# A minibinder against cerebral dopamine neurotrophic factor: design review

The binder covers a largely helical surface of cerebral dopamine neurotrophic factor, where aromatic and aliphatic side chains lie among charged and polar ones. All structures and binding effects described here are computed predictions, and none has been measured.

Target sequence: MKRLLPVPLLLLLSLAQGNQPLQPGECEVCIGFLERFYKYLKAQDVDLTLGMVVNELMLMCEHTKGKEHRLCYYVGATSDAATKIVNEIARPMSAHVPVLKICEKLKRKDMQICELKYAKKLKLNKAELSRLRVAELKRILDDWGEKCIACVEKVELINLILELARKDHTDELDVNFDP

Starting design, a 68-residue minibinder: SKYSDEEIREIARELARLQEEGGVEEKIRELRGRFGEEDQKKLFKALREEFKDPRVASFVFFKLLPDQ

One helical stretch of the target presents F33, R36, F37, K39, Y40, A43 and Q44, with D45 in the loop that follows. Another presents E56, L59, M60 and H63. The binder meets this surface mainly through helices 3 and 4 and its C-terminal tail. Each trial applies substitutions to the current lead, initially the starting design, and is ranked against it.

## Trial 1: R32K/F62Y/P66Y

Binder F62, on helix 4, nestles among target F33, R36, F37, Y40 and M60. In the binder's loops, P66 grazes target R36 and K39, while R32 has no lasting contact. Against the current lead, R32K/F62Y/P66Y is predicted to give a far poorer binder.

The variant cannot be placed reliably on the target. An added hydroxyl among hydrophobic side chains may be costly, but the substitutions cannot be separated here. The starting design stays.

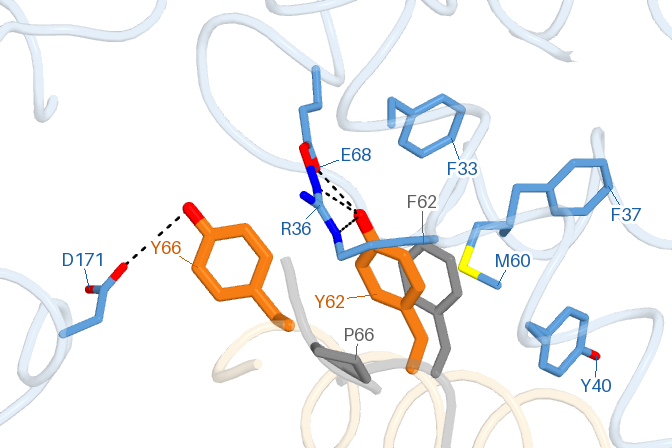
F62Y and P66Y, with old side chains gray, new ones orange, and target residues including F33, R36, Y40 and M60 blue. Each close-up shows one of several predicted models, with close polar atoms joined by dashes; the description keeps to bonds found in a majority of the models.

## Trial 2: F59V

Binder F59, on helix 4, rests against target H63. Once F59V is introduced, predicted binding becomes far tighter.

Valine touches target L59 and M60 as well as H63, suggesting that a smaller side chain lets the helix seat better. The pose shifts: binder F44 gains target A43 and binder L65 gains target R36, while binder K41 loses its salt bridge to target D45 and binder D67 approaches the like charge of target E68. F59V is carried forward.

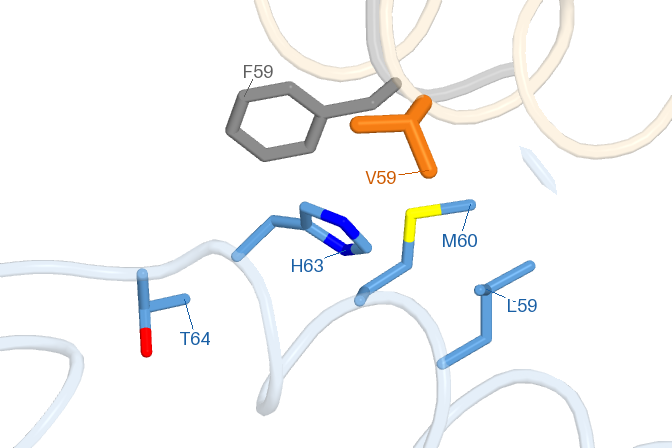
F59V beside target L59, M60, H63 and T64.

## Trial 3: R55V/V59L/F62Q

Along binder helix 4, R55 touches target L59, V59 meets target L59, M60 and H63, and F62 occupies the pocket around target F33 and F37. In silico, R55V/V59L/F62Q is expected to lower affinity sharply.

The binder adopts a different pose, with its Q62 out of the pocket and hydrogen bonded to target H63. Losing the aromatic anchor is a plausible cause, though the other substitutions may contribute. None is kept.

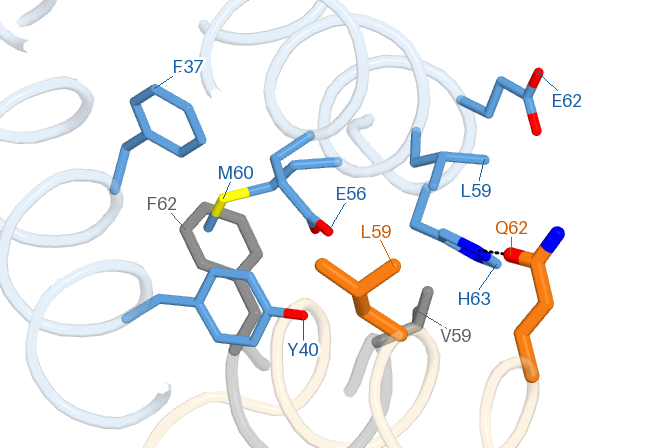
V59L and F62Q with target residues including Y40, L59, M60 and H63.

## Trial 4: R29Y

Binder R29, on helix 2, only brushes target D168. Against the current lead, R29Y likely ties on predicted binding.

Tyrosine lies against target T170 and D171, near the C-terminus. These contacts are outside the main site and apparently add little, so the current lead stands.

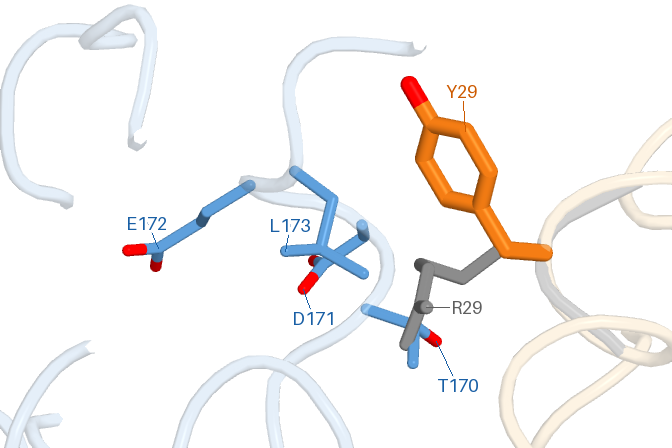
R29Y near target T170 and D171, with the old binder laid onto the new pose.

## Trial 5: S58R

Binder S58, on helix 4, touches target Y40 and hydrogen bonds to it. The S58R variant is predicted to bind more tightly than the current lead.

Arginine preserves both interactions and reaches target E56 to form a salt bridge, which probably explains the gain. The current lead becomes S58R/F59V.

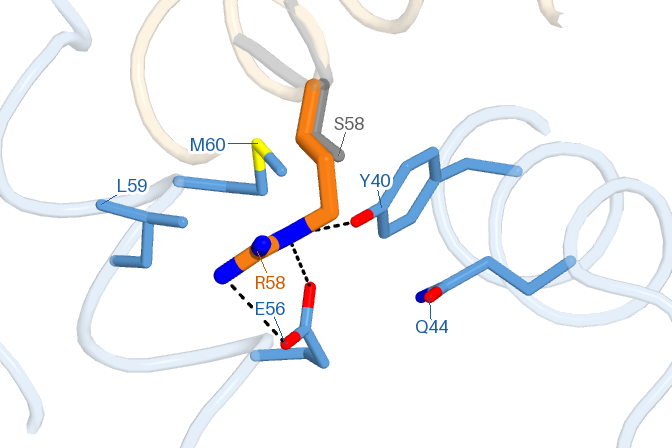
S58R with target Y40, Q44, E56, L59 and M60.

## Trial 6: F44L

Binder F44, on helix 3, lies against target A43 and Q44. The modelled interaction made by the F44L variant keeps about the strength of the current lead.

Leucine covers the same residues, and binder R48 gains a hydrogen bond to target Q44. An aromatic ring seems unnecessary here. The current lead is unchanged.

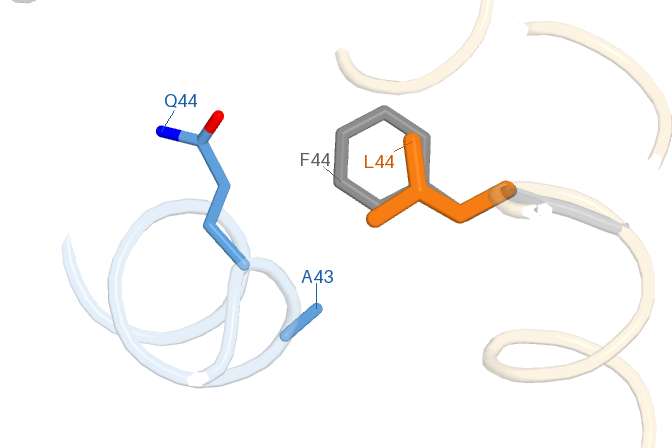
F44L beside target A43 and Q44, with the old binder laid onto the new pose.

## Trial 7: F62H

Binder F62 is surrounded by target F33, R36, F37, Y40 and M60. Against the current lead, F62H is predicted to leave a much poorer binder.

No dependable pose emerges. Histidine retains a flat ring but is smaller and more polar, and so probably suits this largely hydrophobic pocket badly. Phenylalanine stays.

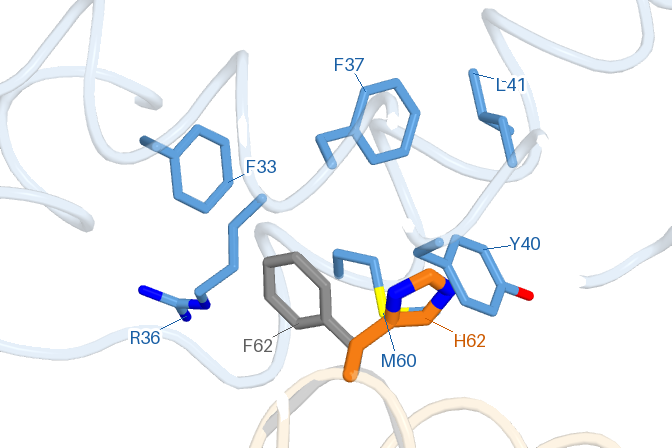
F62H among target F33, F37, Y40 and M60, with the variant laid onto the earlier design's pose.

## Trial 8: R58T/V59I/F62Y

Binder R58 engages target Y40 and E56, binder V59 meets target L59, M60 and H63, and binder F62 fills the pocket. Once R58T/V59I/F62Y is introduced, computed binding becomes far weaker.

The binder's placement is too uncertain to read contacts from. Threonine cannot form a salt bridge, and the other substitutions add bulk at closely fitted positions, so any of them could matter. All are dropped.

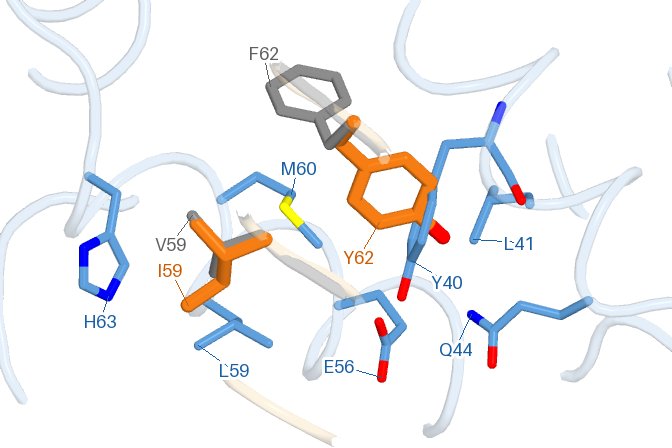
F62Y and V59I near target Y40, L59, M60 and H63, with the variant laid onto the earlier design's pose.

## Trial 9: R29K

In the current lead, binder R29 makes no persistent contact with the target. R29K is predicted to tie on binding.

Lysine also stays unengaged, as might be expected of a charge-preserving exchange away from the interface. It is not kept.

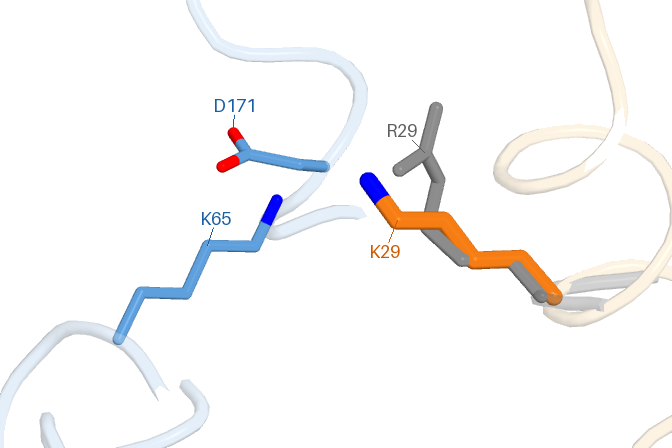
R29K with target K65 and D171.

## Trial 10: R29A/F44L/F62Y

Binder R29 is free of the target, binder F44 touches target A43 and Q44, and binder F62 sits in the pocket. The R29A/F44L/F62Y variant is predicted to bind less tightly than the current lead.

Binder Y62 hydrogen bonds to target R36 and E68 but gives up target F37 and Y40. Binder R58 loses its hydrogen bond and salt bridge, although helix 3 gains contacts. Tyrosine is the likeliest burden, since F44L alone and other substitutions at binder position 29 are neutral, but it is not isolated. The current lead holds.

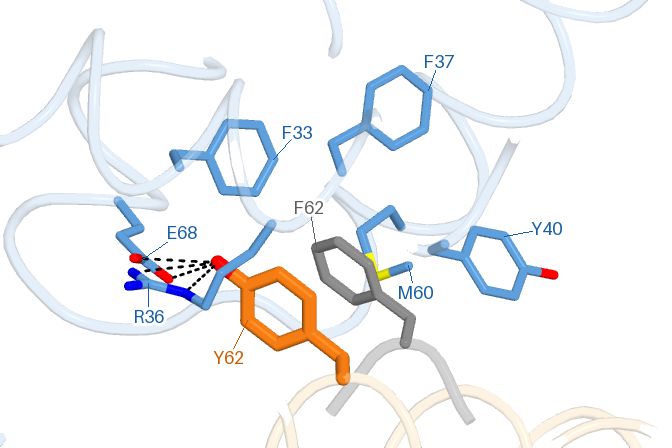
F62Y with target F33, R36, F37, Y40, M60 and E68.

## Trial 11: F62I

The ring of binder F62 contacts target F33, F37 and Y40, along with R36 and M60. In silico, F62I is expected to reduce affinity greatly.

The variant finds no well-defined position. Hydrophobicity alone seems insufficient, perhaps because branched isoleucine lacks the reach and flat face of phenylalanine. F62I is set aside.

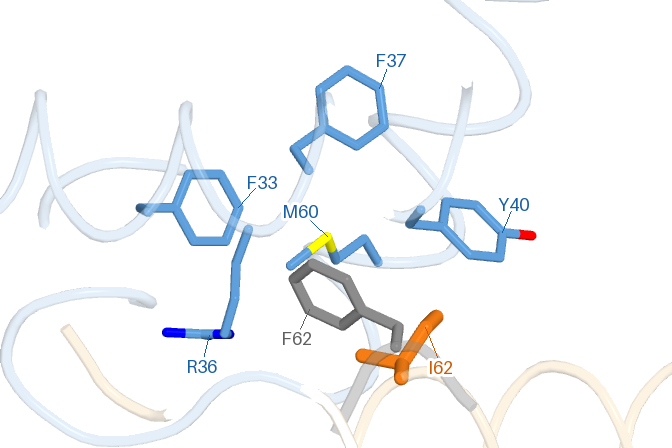
F62I among target F33, R36, F37, Y40 and M60.

## Trial 12: L65W

Binder L65, just past helix 4, lies across target R36, K39 and Y40. Against the current lead, L65W likely loses heavily on predicted binding.

Tryptophan touches the same residues, so the contacts do not explain the loss. Its bulk may be hard to accommodate. Leucine remains.

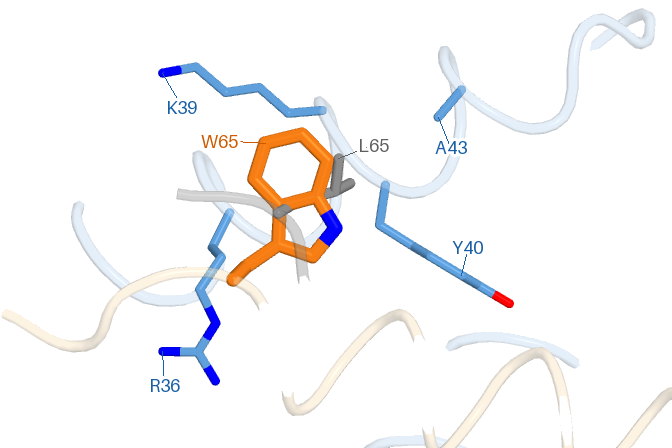
L65W beside target R36, K39, Y40 and A43.

## Trial 13: R55K

Binder R55 leans on target L59. The computed interaction made by the R55K variant is about as strong as that of the current lead.

Lysine makes the same contact, suggesting that the aliphatic stem of either side chain serves. Arginine is retained.

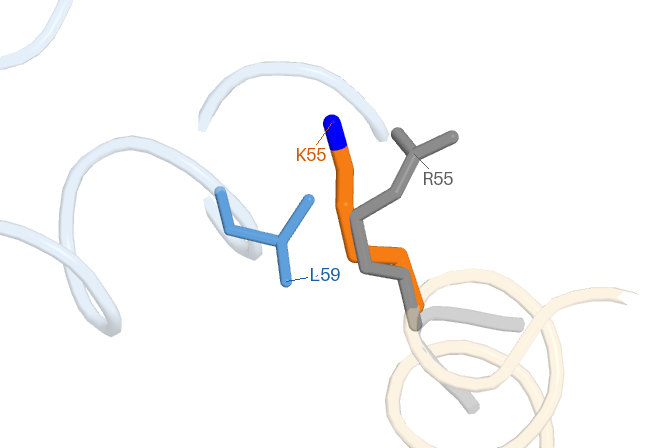
R55K beside target L59.

## Trial 14: V59F

Binder V59 sits against target L59, M60 and H63. Against the current lead, V59F is predicted to make a far poorer binder.

Phenylalanine touches only target H63, and binder L65 loses target R36. Binder K41 regains its salt bridge to target D45, evidently without compensating. This reversal of trial 2 supports the inference that a large ring hinders the seating of helix 4. Valine stays.

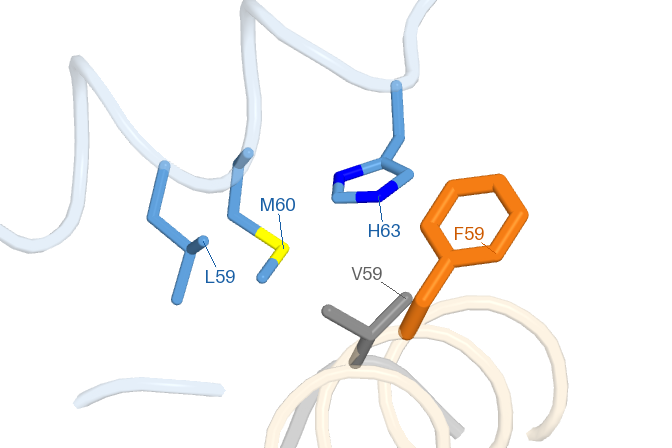
V59F with target L59, M60 and H63.

## Trial 15: Q68W

Q68, the binder's C-terminal residue, touches target E35. Once Q68W is introduced, modelled binding becomes weaker.

Tryptophan rests on target G32 instead. Glycine may offer too little surface to bury a large ring, though one exchanged contact is thin evidence. The substitution is not kept.

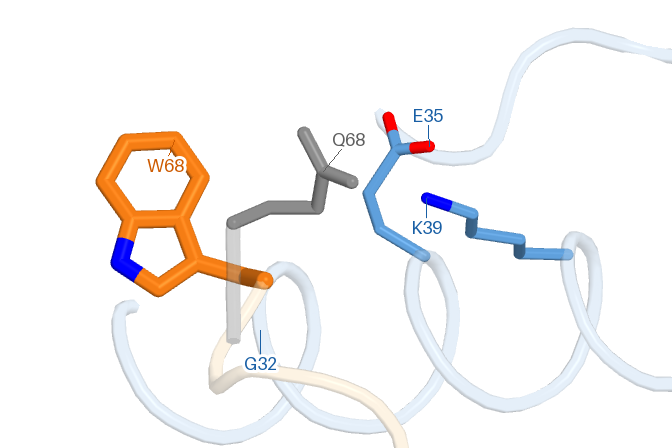
Q68W near target G32, E35 and K39.

## Trial 16: F44L/R58S/D67S

Binder F44 touches target A43 and Q44, binder R58 engages target Y40 and E56, and binder D67, in the tail, forms a salt bridge with target R36. In silico, F44L/R58S/D67S is expected to raise affinity.

Binder L44 adds target Y40, binder S58 keeps the hydrogen bond to that tyrosine, and binder S67 only skims target R36. The salt bridges to target E56 and R36 disappear, but binder R48 now hydrogen bonds to target Y40, and binder F62 gains a backbone hydrogen bond to target R36. Some packing by binder V59 and F62 is lost.

F44L alone is neutral and trial 5 favors arginine over serine, which points toward D67S or a combined effect. Removing a negative charge near target E68 might help, but no variant isolates this. All three substitutions enter the current lead.

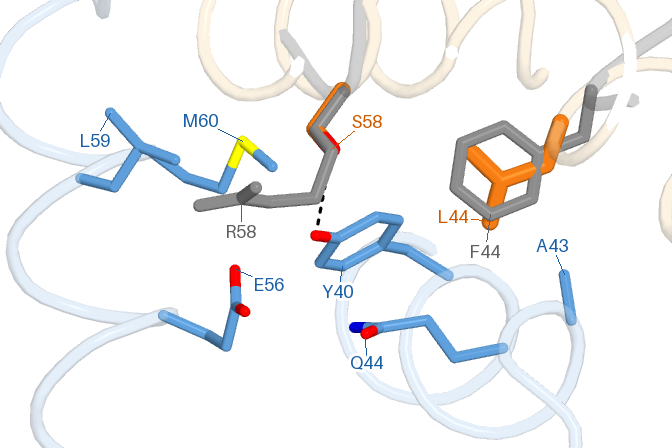
R58S and F44L with target residues including Y40, A43, Q44 and E56.

## Trial 17: K41D/F61M/P66Y

Binder K41, on helix 3, touches target A43 and pairs with target D45. Binder F61, on helix 4, covers target Y40 and A43, and binder P66 grazes target R36. Against the current lead, K41D/F61M/P66Y is predicted to lose by a wide margin.

Binder D41 puts a negative charge beside target D45, binder M61 loses target A43, and binder Y66 finds no stable partner. Repulsion and reduced packing may both contribute. The current lead stands.

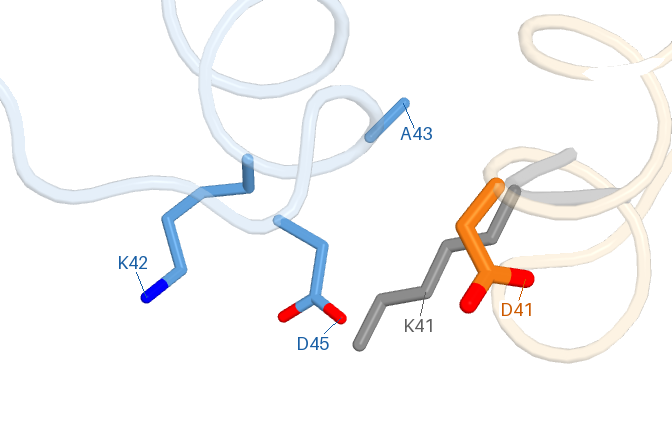
K41D beside target K42, A43 and D45.

## Trial 18: R55Y/V59M/P66Y

Binder R55 touches target L59, binder V59 meets target L59 and H63, and binder P66 lightly contacts target R36. The R55Y/V59M/P66Y variant is predicted to bind far less tightly than the current lead.

Binder Y55 keeps its neighbor and binder Y66 remains peripheral, while binder M59 trades target L59 for M60. A longer side chain at binder position 59 may upset the fit, although the tyrosines cannot be excluded. None is carried forward.

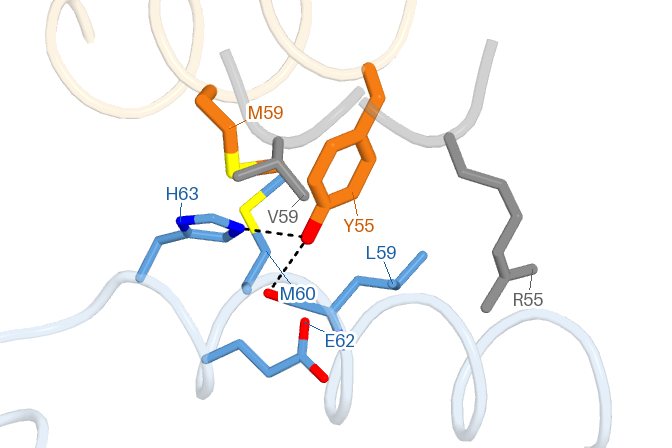
V59M and R55Y with target L59, M60, E62 and H63.

## The final design: F44L/F59V/D67S

The best design overall comes from trial 16. It ranks far above the start in predicted binding, and its interface is modelled with confidence.

Final sequence: SKYSDEEIREIARELARLQEEGGVEEKIRELRGRFGEEDQKKLLKALREEFKDPRVASVVFFKLLPSQ

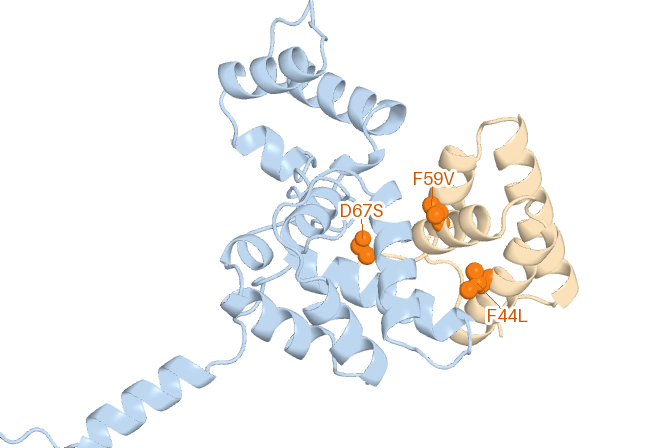
The whole final complex, with the target pale blue, the binder pale orange, and the side chains changed by F44L/F59V/D67S as orange spheres.

## What this target wants from a binder

The predictions favor an interface carried by helix 4. Binder position 62 prefers phenylalanine, lodged among target F33, R36, F37 and M60. Histidine and isoleucine each cost heavily, and every combination containing tyrosine or glutamine there ranks lower. Binder position 59 prefers compact valine against target L59 and H63. Phenylalanine is strongly disfavored, while leucine, isoleucine and methionine appear only in losing combinations.

Around target Y40, the favored binder places hydrophobic L44, F61 and L65, with hydrogen bonds from its R48 and S58. Binder position 44 also accepts phenylalanine, and position 55 takes arginine or lysine. Arginine at binder position 58 helps as a single substitution, though the best design does without it. That design has serine at position 67, whose separate contribution is unknown.

The predictions argue against tryptophan at binder positions 65 and 68 and, less directly, against an acidic residue at position 41 facing target D45. Binder position 29 offers little. Overall, they favor a close fit at positions 59, 62 and 65 over preserving any particular salt bridge.